The target is serine-threonine kinase receptor-associated protein.

Target sequence: MRPILLQGHERSITQIKYNREGDLLFSVAKDTVTNVWYSVNGERLGTYNGHTGAVWCVDCDWDTKNVLTGSADNSCRLWDCQTGKQLALLETNSAVRTCGFDYSGNIIMFSTDKQMGYQCFLNFFDLRDPQQIGTCT

Starting minibinder sequence: SEEEEKIVDDAIERIRKQRKELIGDDEEELEKLEKFLKDIRKHLLKVMPALKAAGVNTLKVEPPKAKNPNKYQIAIYANPGAKLPFLVELMKQ

Modelled complex:
Amino acid sequence: MRPILLQGHERSITQIKYNREGDLLFSVAKDTVTNVWYSVNGERLGTYNGHTGAVWCVDCDWDTKNVLTGSADNSCRLWDCQTGKQLALLETNSAVRTCGFDYSGNIIMFSTDKQMGYQCFLNFFDLRDPQQIGTCT
Amino acid sequence: SEEEEKIVDDAIERIRKQRKELIGDDEEELEKLEKFLKDIRKHLLKVMPALKAAGVNTLKVEPPKAKNPNKYQIAIYANPGAKLPFLVELMKQ
């Protein structure tokens, strides 16, 4: 198998994730950009734009419908995988370092940097309320 | 353990109380809240052993923001020593 070059980030890649089926690859980087690629050949399918700081984490749900990103811009963002449309903006008080869907796909979980050295925030958001998806901005 | 469950259940009850003030008597919204709390409880119980090993003995719940309350975005914080990337991965298991 030959190595595949992922050309589309101007700064260091911070995380790479496959979807469940393994046919898609998601990359996030310090250049604020999230890219989606075919895993077999490295062809870039699209880009999710909106973050204004380094993107630290990415996750894709079980059915490859939604993508989640967390950033130094103090936000966690939800994207429609196929269209790239931003579905939600979840603002926090500090950088989002980790993020993920729970195994059911109903809950978004994300963590933020410590502030004042003594606290870390663990955030939960319920996707089962479609009204909140449209109003999180 | 019983101690871990108490720590988690105290946090769950605080979330319930805070969110019921926003929801009121809306039966449909209260049912959604209980489903959400059941899932949160399950996830928190998965990470409590790691939090206790890191010296965390209480969970504090951030109250909803007055100007833009998000009933279903809930922030919980723990003392320093928790390894944040590890906690999210544990909850996903």

Nothing here is measured; all structures and outcomes are computed predictions.

## Mutant 1: Glu62Phe

The binder's loop residue Glu62 only grazes target Phe121. Is Glu62Phe tolerated without loss of affinity?

Yes, and predicted affinity even improves, so this mutant becomes the baseline. Phe62 rests against target Phe121, and the pose shifts, bringing binder Asn68 to target Cys136 and Thr137. An aromatic neighbor probably suits a ring better than a carboxylate, though the shift may also contribute.

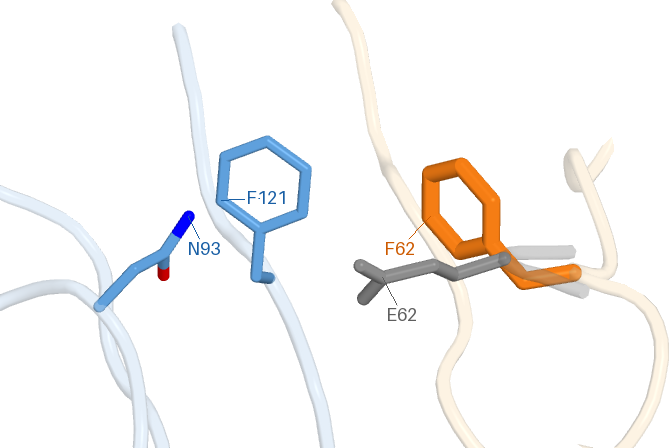
Glu62Phe near target Asn93 and Phe121, with the old side chain gray, the new one orange and target residues blue. The close-ups each come from a single predicted structure, whose polar contacts are dashed; the text follows the consensus of the predictions, so the two can differ.

## Mutant 2: Leu84Tyr

Leu84, in a binder loop, makes marginal contact with target Cys120. How does Leu84Tyr compare with the baseline?

It is predicted to underperform. Tyr84 does pack against Cys120, but binder His43 loses target Tyr103, and binder Asn68 loses target Cys136. Accommodating the larger ring may cost more elsewhere than it gains locally.

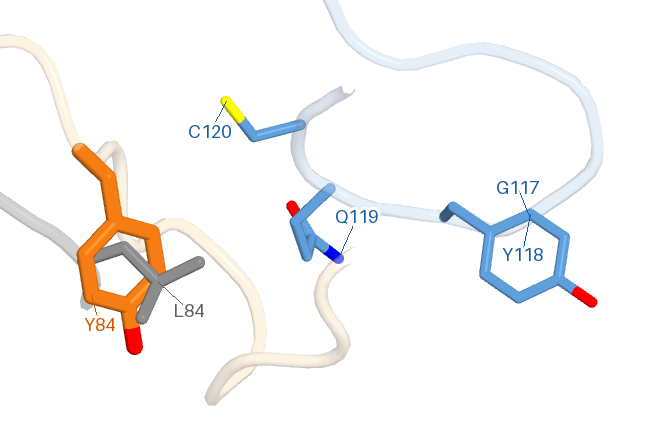
Leu84Tyr beside target Gly117, Tyr118, Gln119 and Cys120.

## Mutant 3: Val88Asn

Val88, on the binder's third helix, nestles among target Thr98, Cys99, Met109 and Phe110. Is Val88Asn harmful or helpful?

Very harmful, according to the prediction. Of those partners, Asn88 keeps only Thr98. This largely nonpolar patch probably offers an amide little in return for shedding its water.

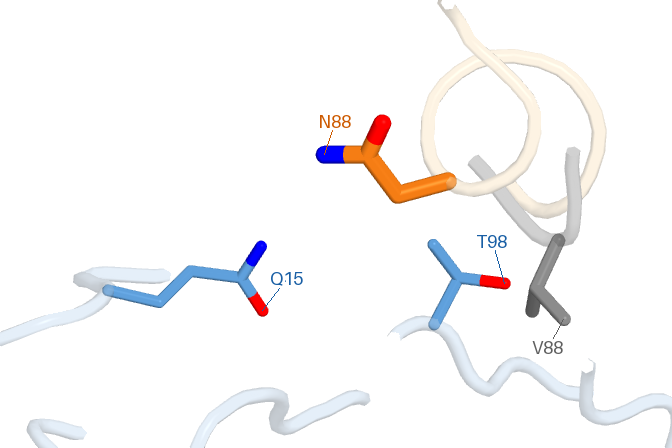
Val88Asn near target Gln15 and Thr98, with the old binder laid onto the new pose.

## Mutant 4: Asn70Met

The binder's loop residue Asn70 touches target Phe125 and Gln132 and hydrogen-bonds to the backbone of Asp126 and Asp129. Does Asn70Met raise, lower or preserve binding?

It preserves predicted binding, and the baseline stays. Met70 retains only the Gln132 contact, but binder Ile74, Ala75 and Ile76 gain interactions that may offset the lost bonds.

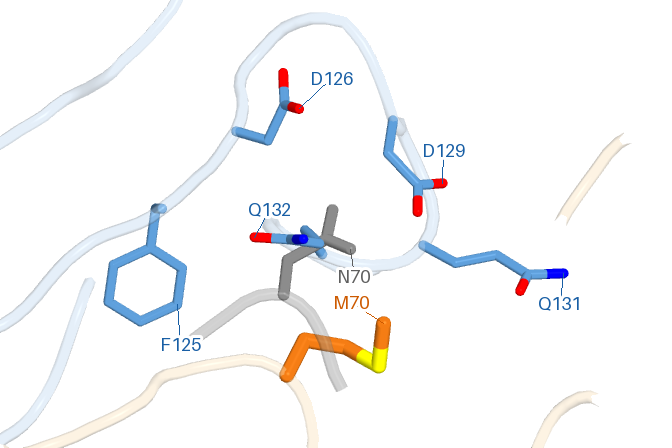
Asn70Met among target Phe125, Asp126, Asp129 and Gln132.

## Mutant 5: Ile74Trp

Ile74, on the binder's first strand, pairs backbone to backbone with target Leu122. Is Ile74Trp tolerated without loss of affinity?

No, predicted affinity falls. The pose shifts, the backbone bond disappears, and Trp74 merely brushes target Leu122, Asn123 and Phe124. The indole seems too bulky to let the strands lie together.

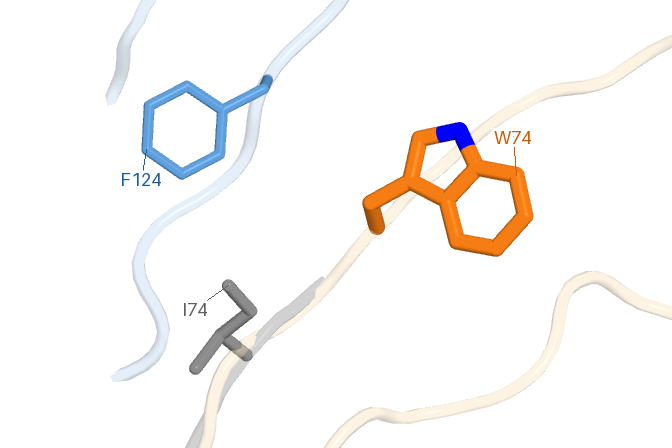
Ile74Trp beside target Phe124, with the old binder laid onto the new pose.

## Mutant 6: Met91Leu

Met91, on the binder's third helix, lies against target Met109, Leu122 and Phe124. Evaluate Met91Leu against the baseline.

It is predicted to underperform by a wide margin. Leu91 reaches only Met109. Since leucine is also hydrophobic, the likely problem is how its shape fits this patch.

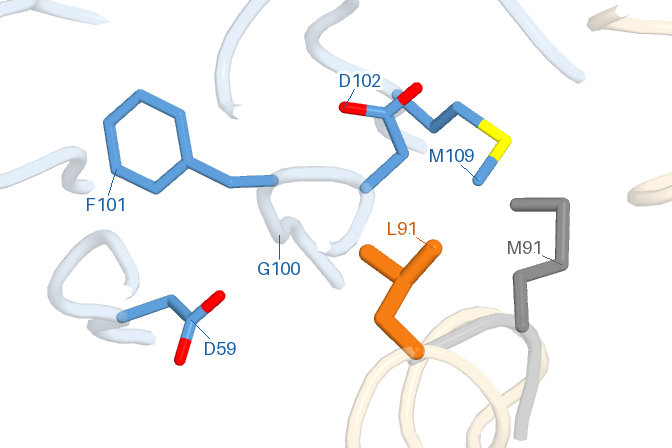
Met91Leu near target Asp59, Asp102 and Met109, with the old binder laid onto the new pose.

## Mutant 7: Tyr72Val

The binder's strand residue Tyr72 meets target Phe124 through both packing and backbone hydrogen bonding. Is Tyr72Val harmful or helpful?

Helpful, the prediction suggests, and Val72 joins Phe62 in the baseline. Both interactions survive, while binder Lys32 gains a salt bridge to target Asp129 and binder Phe36 reaches target Phe125. Valine favors strands, and its smaller size may let the surrounding interface settle.

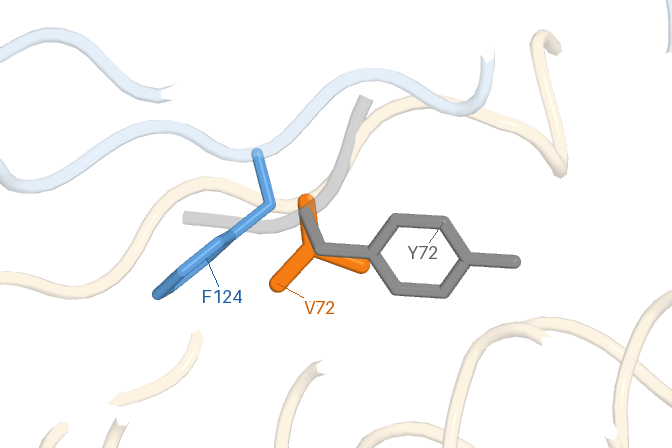
Tyr72Val beside target Phe124.

## Mutant 8: Gln73Asn

Gln73, on the binder's strand, hydrogen-bonds to target Thr92, Asn93 and Asn123 and leans on Phe121 and Asn123. Does Gln73Asn raise, lower or preserve binding?

Computed binding is preserved, leaving the baseline unchanged. The shorter Asn73 keeps the packing but loses the hydrogen bonds, which suggests that they add little net stability.

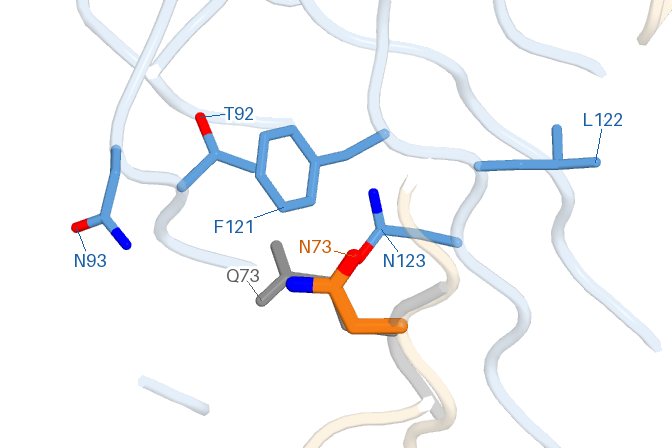
Gln73Asn among target Thr92, Asn93, Phe121 and Asn123.

## Mutant 9: Leu44Glu

Leu44, on the binder's second helix, presses against target Phe124. Is Leu44Glu tolerated without loss of affinity?

No, predicted affinity drops sharply. Glu44 finds no lasting partner on the target. A charge is probably costly among the hydrophobic side chains gathered around Phe124.

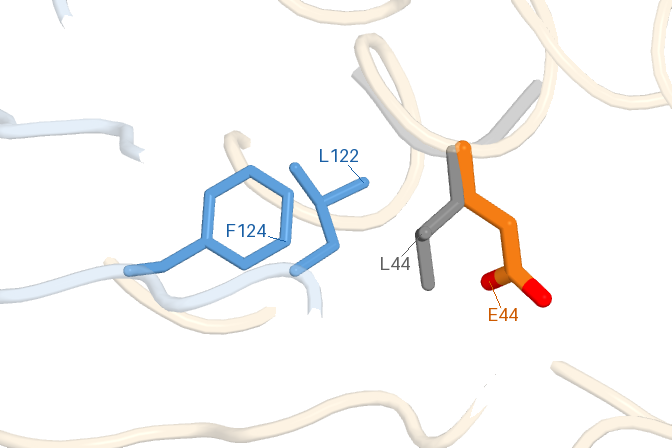
Leu44Glu near target Leu122 and Phe124.

## Mutant 10: Lys71Ile

The binder's strand residue Lys71 lies along target Phe125, Cys136 and Thr137 and hydrogen-bonds to the backbone of Glu91 and Thr137. How does Lys71Ile compare with the baseline?

It is expected to roughly match it and is not kept. Ile71 contacts target Phe110 and Asn123 instead, apparently an even trade for the lysine's interactions.

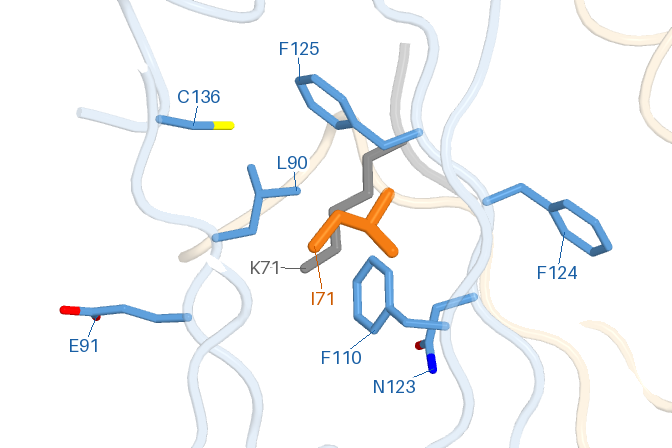
Lys71Ile among target Glu91, Phe110, Asn123, Phe125 and Cys136.

## Mutant 11: Met91Ile

Binder Met91 still spans target Met109, Leu122 and Phe124. Is Met91Ile harmful or helpful?

Neither, by prediction, so methionine stays. Ile91 holds Met109 and Phe124, while binder Leu87 picks up Leu122. Leucine at position 91 loses both Phe124 and Leu122, so coverage of this patch may explain why the two isomers fare so differently.

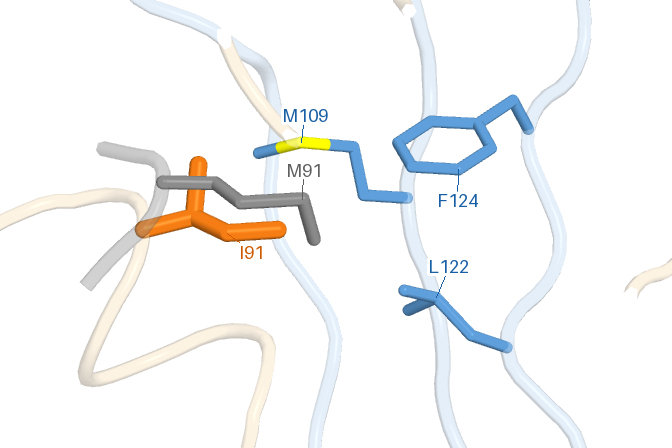
Met91Ile beside target Met109, Leu122 and Phe124.

## Mutant 12: Ile74Val

Binder Ile74 bonds to target Leu122 through its backbone. Indicate whether Ile74Val raises, lowers or preserves binding.

It preserves modelled binding, and the baseline stands. Unlike tryptophan, valine keeps the backbone bond. A compact, beta-branched side chain appears sufficient here.

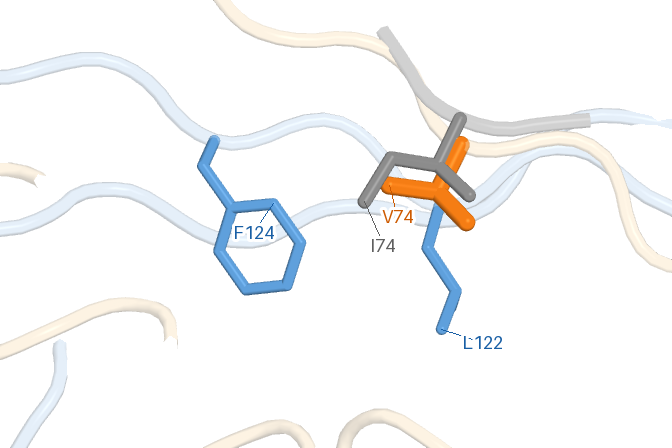
Ile74Val near target Leu122 and Phe124.

## Mutant 13: Phe36Ala and Gln73His

Phe36, on the binder's second helix, covers target Ile107, Phe124, Phe125 and Asp126, while binder Gln73 bonds to target Thr92, Asn93 and Asn123. Are Phe36Ala and Gln73His tolerated together?

No, predicted affinity declines. Ala36 touches only target Asp126, and His73 only Phe121. Lost hydrophobic packing is a plausible cause, but neither mutation is tested alone.

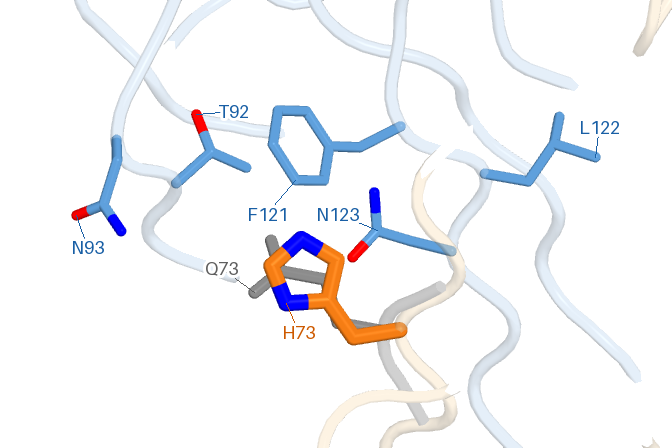
Gln73His among target Thr92, Asn93, Phe121 and Asn123.

## Mutant 14: Glu29Leu and Phe36Asn

On the binder's second helix, Glu29 sits near the like-charged target Asp129, and Phe36 covers the patch around target Ile107 and Phe124. Evaluate Glu29Leu with Phe36Asn against the baseline.

The pair is predicted to underperform. Leu29 skims target Asp129, and Asn36 keeps only Asp126. Losing the ring may outweigh any relief from repulsion, although the effects cannot be separated.

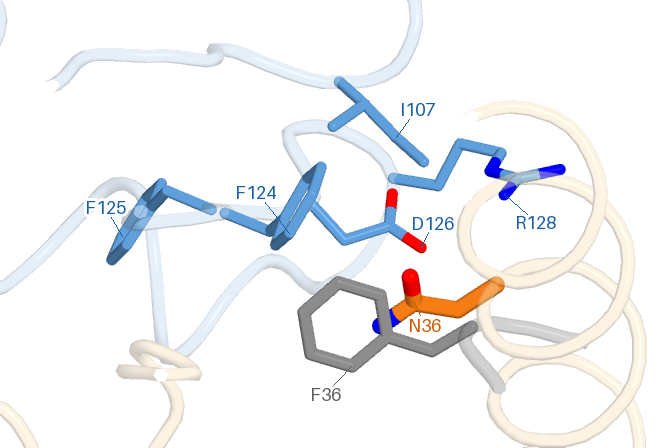
Phe36Asn near target Ile107, Phe124, Phe125 and Asp126.

## Mutant 15: Glu29Asp and Phe86Asn

Binder Glu29 lies close to target Asp129, and the binder's loop residue Phe86 rests on target Thr98. Is Glu29Asp with Phe86Asn harmful or helpful?

Neither, the prediction suggests, and the pair is not adopted. Asp29 has no persistent target contact, while Asn86 still meets Thr98, a contact that seems not to require a ring.

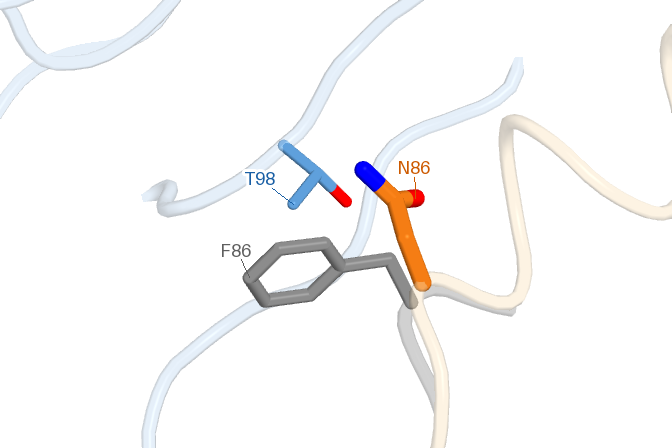
Phe86Asn beside target Thr98.

## Mutant 16: Gln73Ile

Binder Gln73 offers hydrogen bonds to target Thr92, Asn93 and Asn123 and also touches Phe121. Does Gln73Ile raise, lower or preserve binding?

Predicted binding is preserved, and glutamine stays. Ile73 keeps only the Phe121 contact. As with asparagine, the hydrogen bonds look dispensable, perhaps because water can replace them.

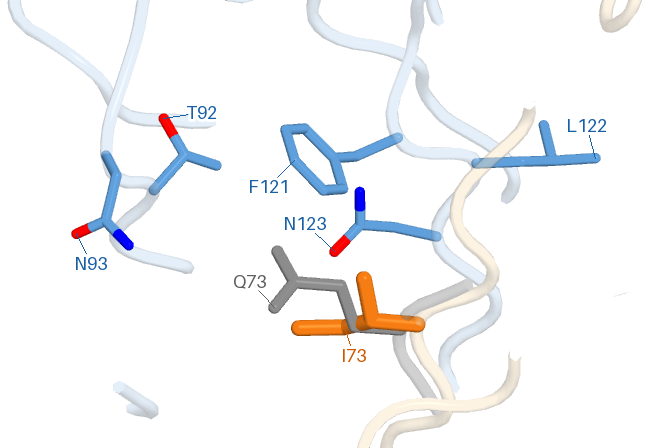
Gln73Ile among target Thr92, Asn93, Phe121 and Asn123.

## Mutant 17: Ile74Thr and Ile76Gln

Along the binder's strand, Ile74 pairs with the backbone of target Leu122, and Ile76 with that of target Gln119 and Cys120. Are Ile74Thr and Ile76Gln tolerated together?

No, the predicted outcome is far worse. The binder cannot be placed reliably on the target, so contacts offer no explanation. Making both side chains polar may destabilize the strand, but neither mutation can be blamed individually.

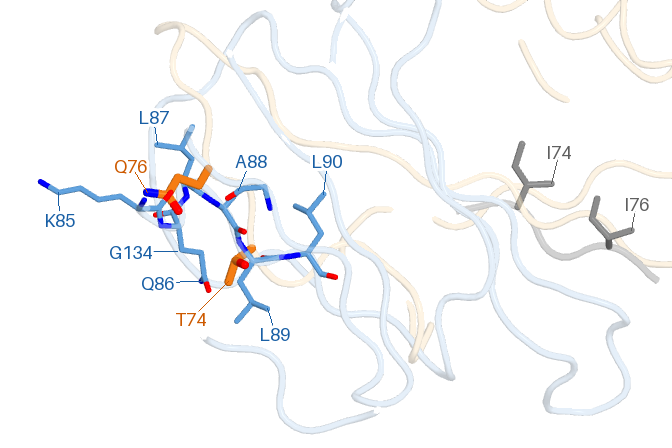
Ile74Thr and Ile76Gln, with the mutant laid onto the earlier design's pose and target residues including Leu78, Lys85 and Leu90 drawn.

## Mutant 18: Glu29Ser

Binder Glu29 holds its negative charge near target Asp129. How does Glu29Ser compare with the baseline?

It is predicted to match the baseline and does not replace it. Ser29 makes no stable target contact. Removing the charge brings no clear gain, so the repulsion is probably weak.

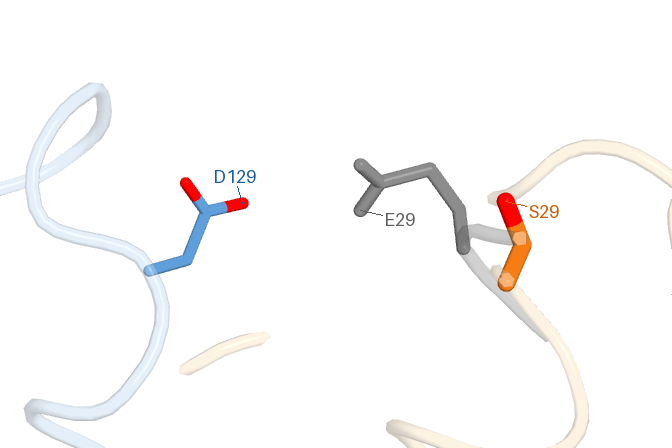
Glu29Ser near target Asp129.

## Mutant 19: Lys71Trp and Phe86Asn

Binder Lys71 reaches target Glu91, Phe125, Cys136 and Thr137, while binder Phe86 touches target Thr98. Is Lys71Trp with Phe86Asn harmful or helpful?

Helpful, by prediction, and both enter the baseline. Trp71 packs among target Leu90, Phe110, Phe125 and Cys136 and hydrogen-bonds to Asn123. Asn86 keeps target Thr98, and binder Glu89 gains a salt bridge to target Lys17. An indole, with its broad face and hydrogen-bond donor, plausibly suits its new surroundings, but the credit belongs to the pair because neither mutation is tested alone.

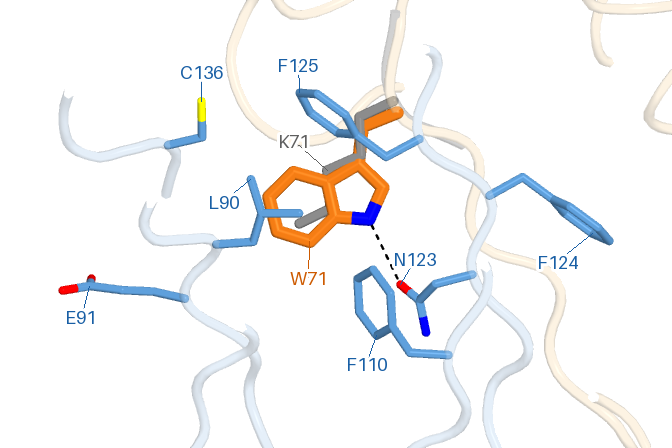
Lys71Trp among target Leu90, Phe110, Asn123, Phe125 and Cys136.

## What the predictions favor

The best design is mutant 19, which carries Glu62Phe, Lys71Trp, Tyr72Val and Phe86Asn. It is predicted to be far better than the start, with a confidently modelled interface.

Final sequence: SEEEEKIVDDAIERIRKQRKELIGDDEEELEKLEKFLKDIRKHLLKVMPALKAAGVNTLKVFPPKAKNPNWVQIAIYANPGAKLPNLVELMKQ

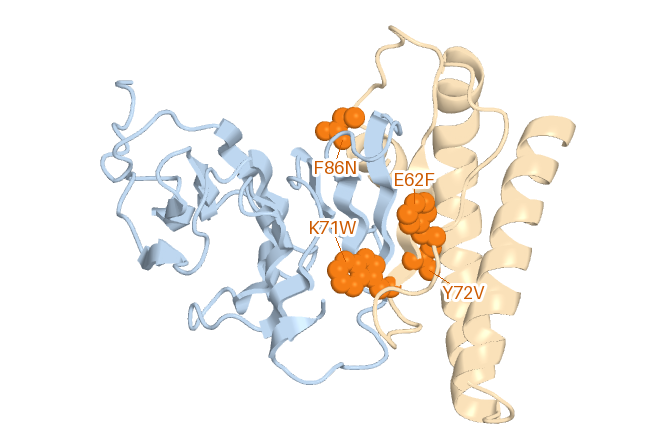
The final complex, with the target pale blue, the binder pale orange and side chains that differ from the start as orange spheres.

The predictions favor a binder whose residues 70 to 76 pair with the target backbone between Gln119 and Asp126. Compact, beta-branched hydrophobic residues suit this strand: valine at 72, isoleucine or valine at 74, and isoleucine at 76. Aromatic rings are favored at binder position 62, facing target Phe121, and, in combination with Asn86, at 71.

The binder's helices supply hydrophobic cover for target Ile107, Met109, Phe110 and Phe124. Here the predictions favor keeping binder Leu44, Val88, methionine or isoleucine at 91, and probably Phe36. Positions 29 and 73 are more forgiving, at least as single mutations.

The changes they disfavor in the binder are a charge at 44, an amide at 88, leucine at 91, tryptophan at 74, tyrosine at 84, polar residues at 74 and 76 together, and probably small or polar replacements at 36.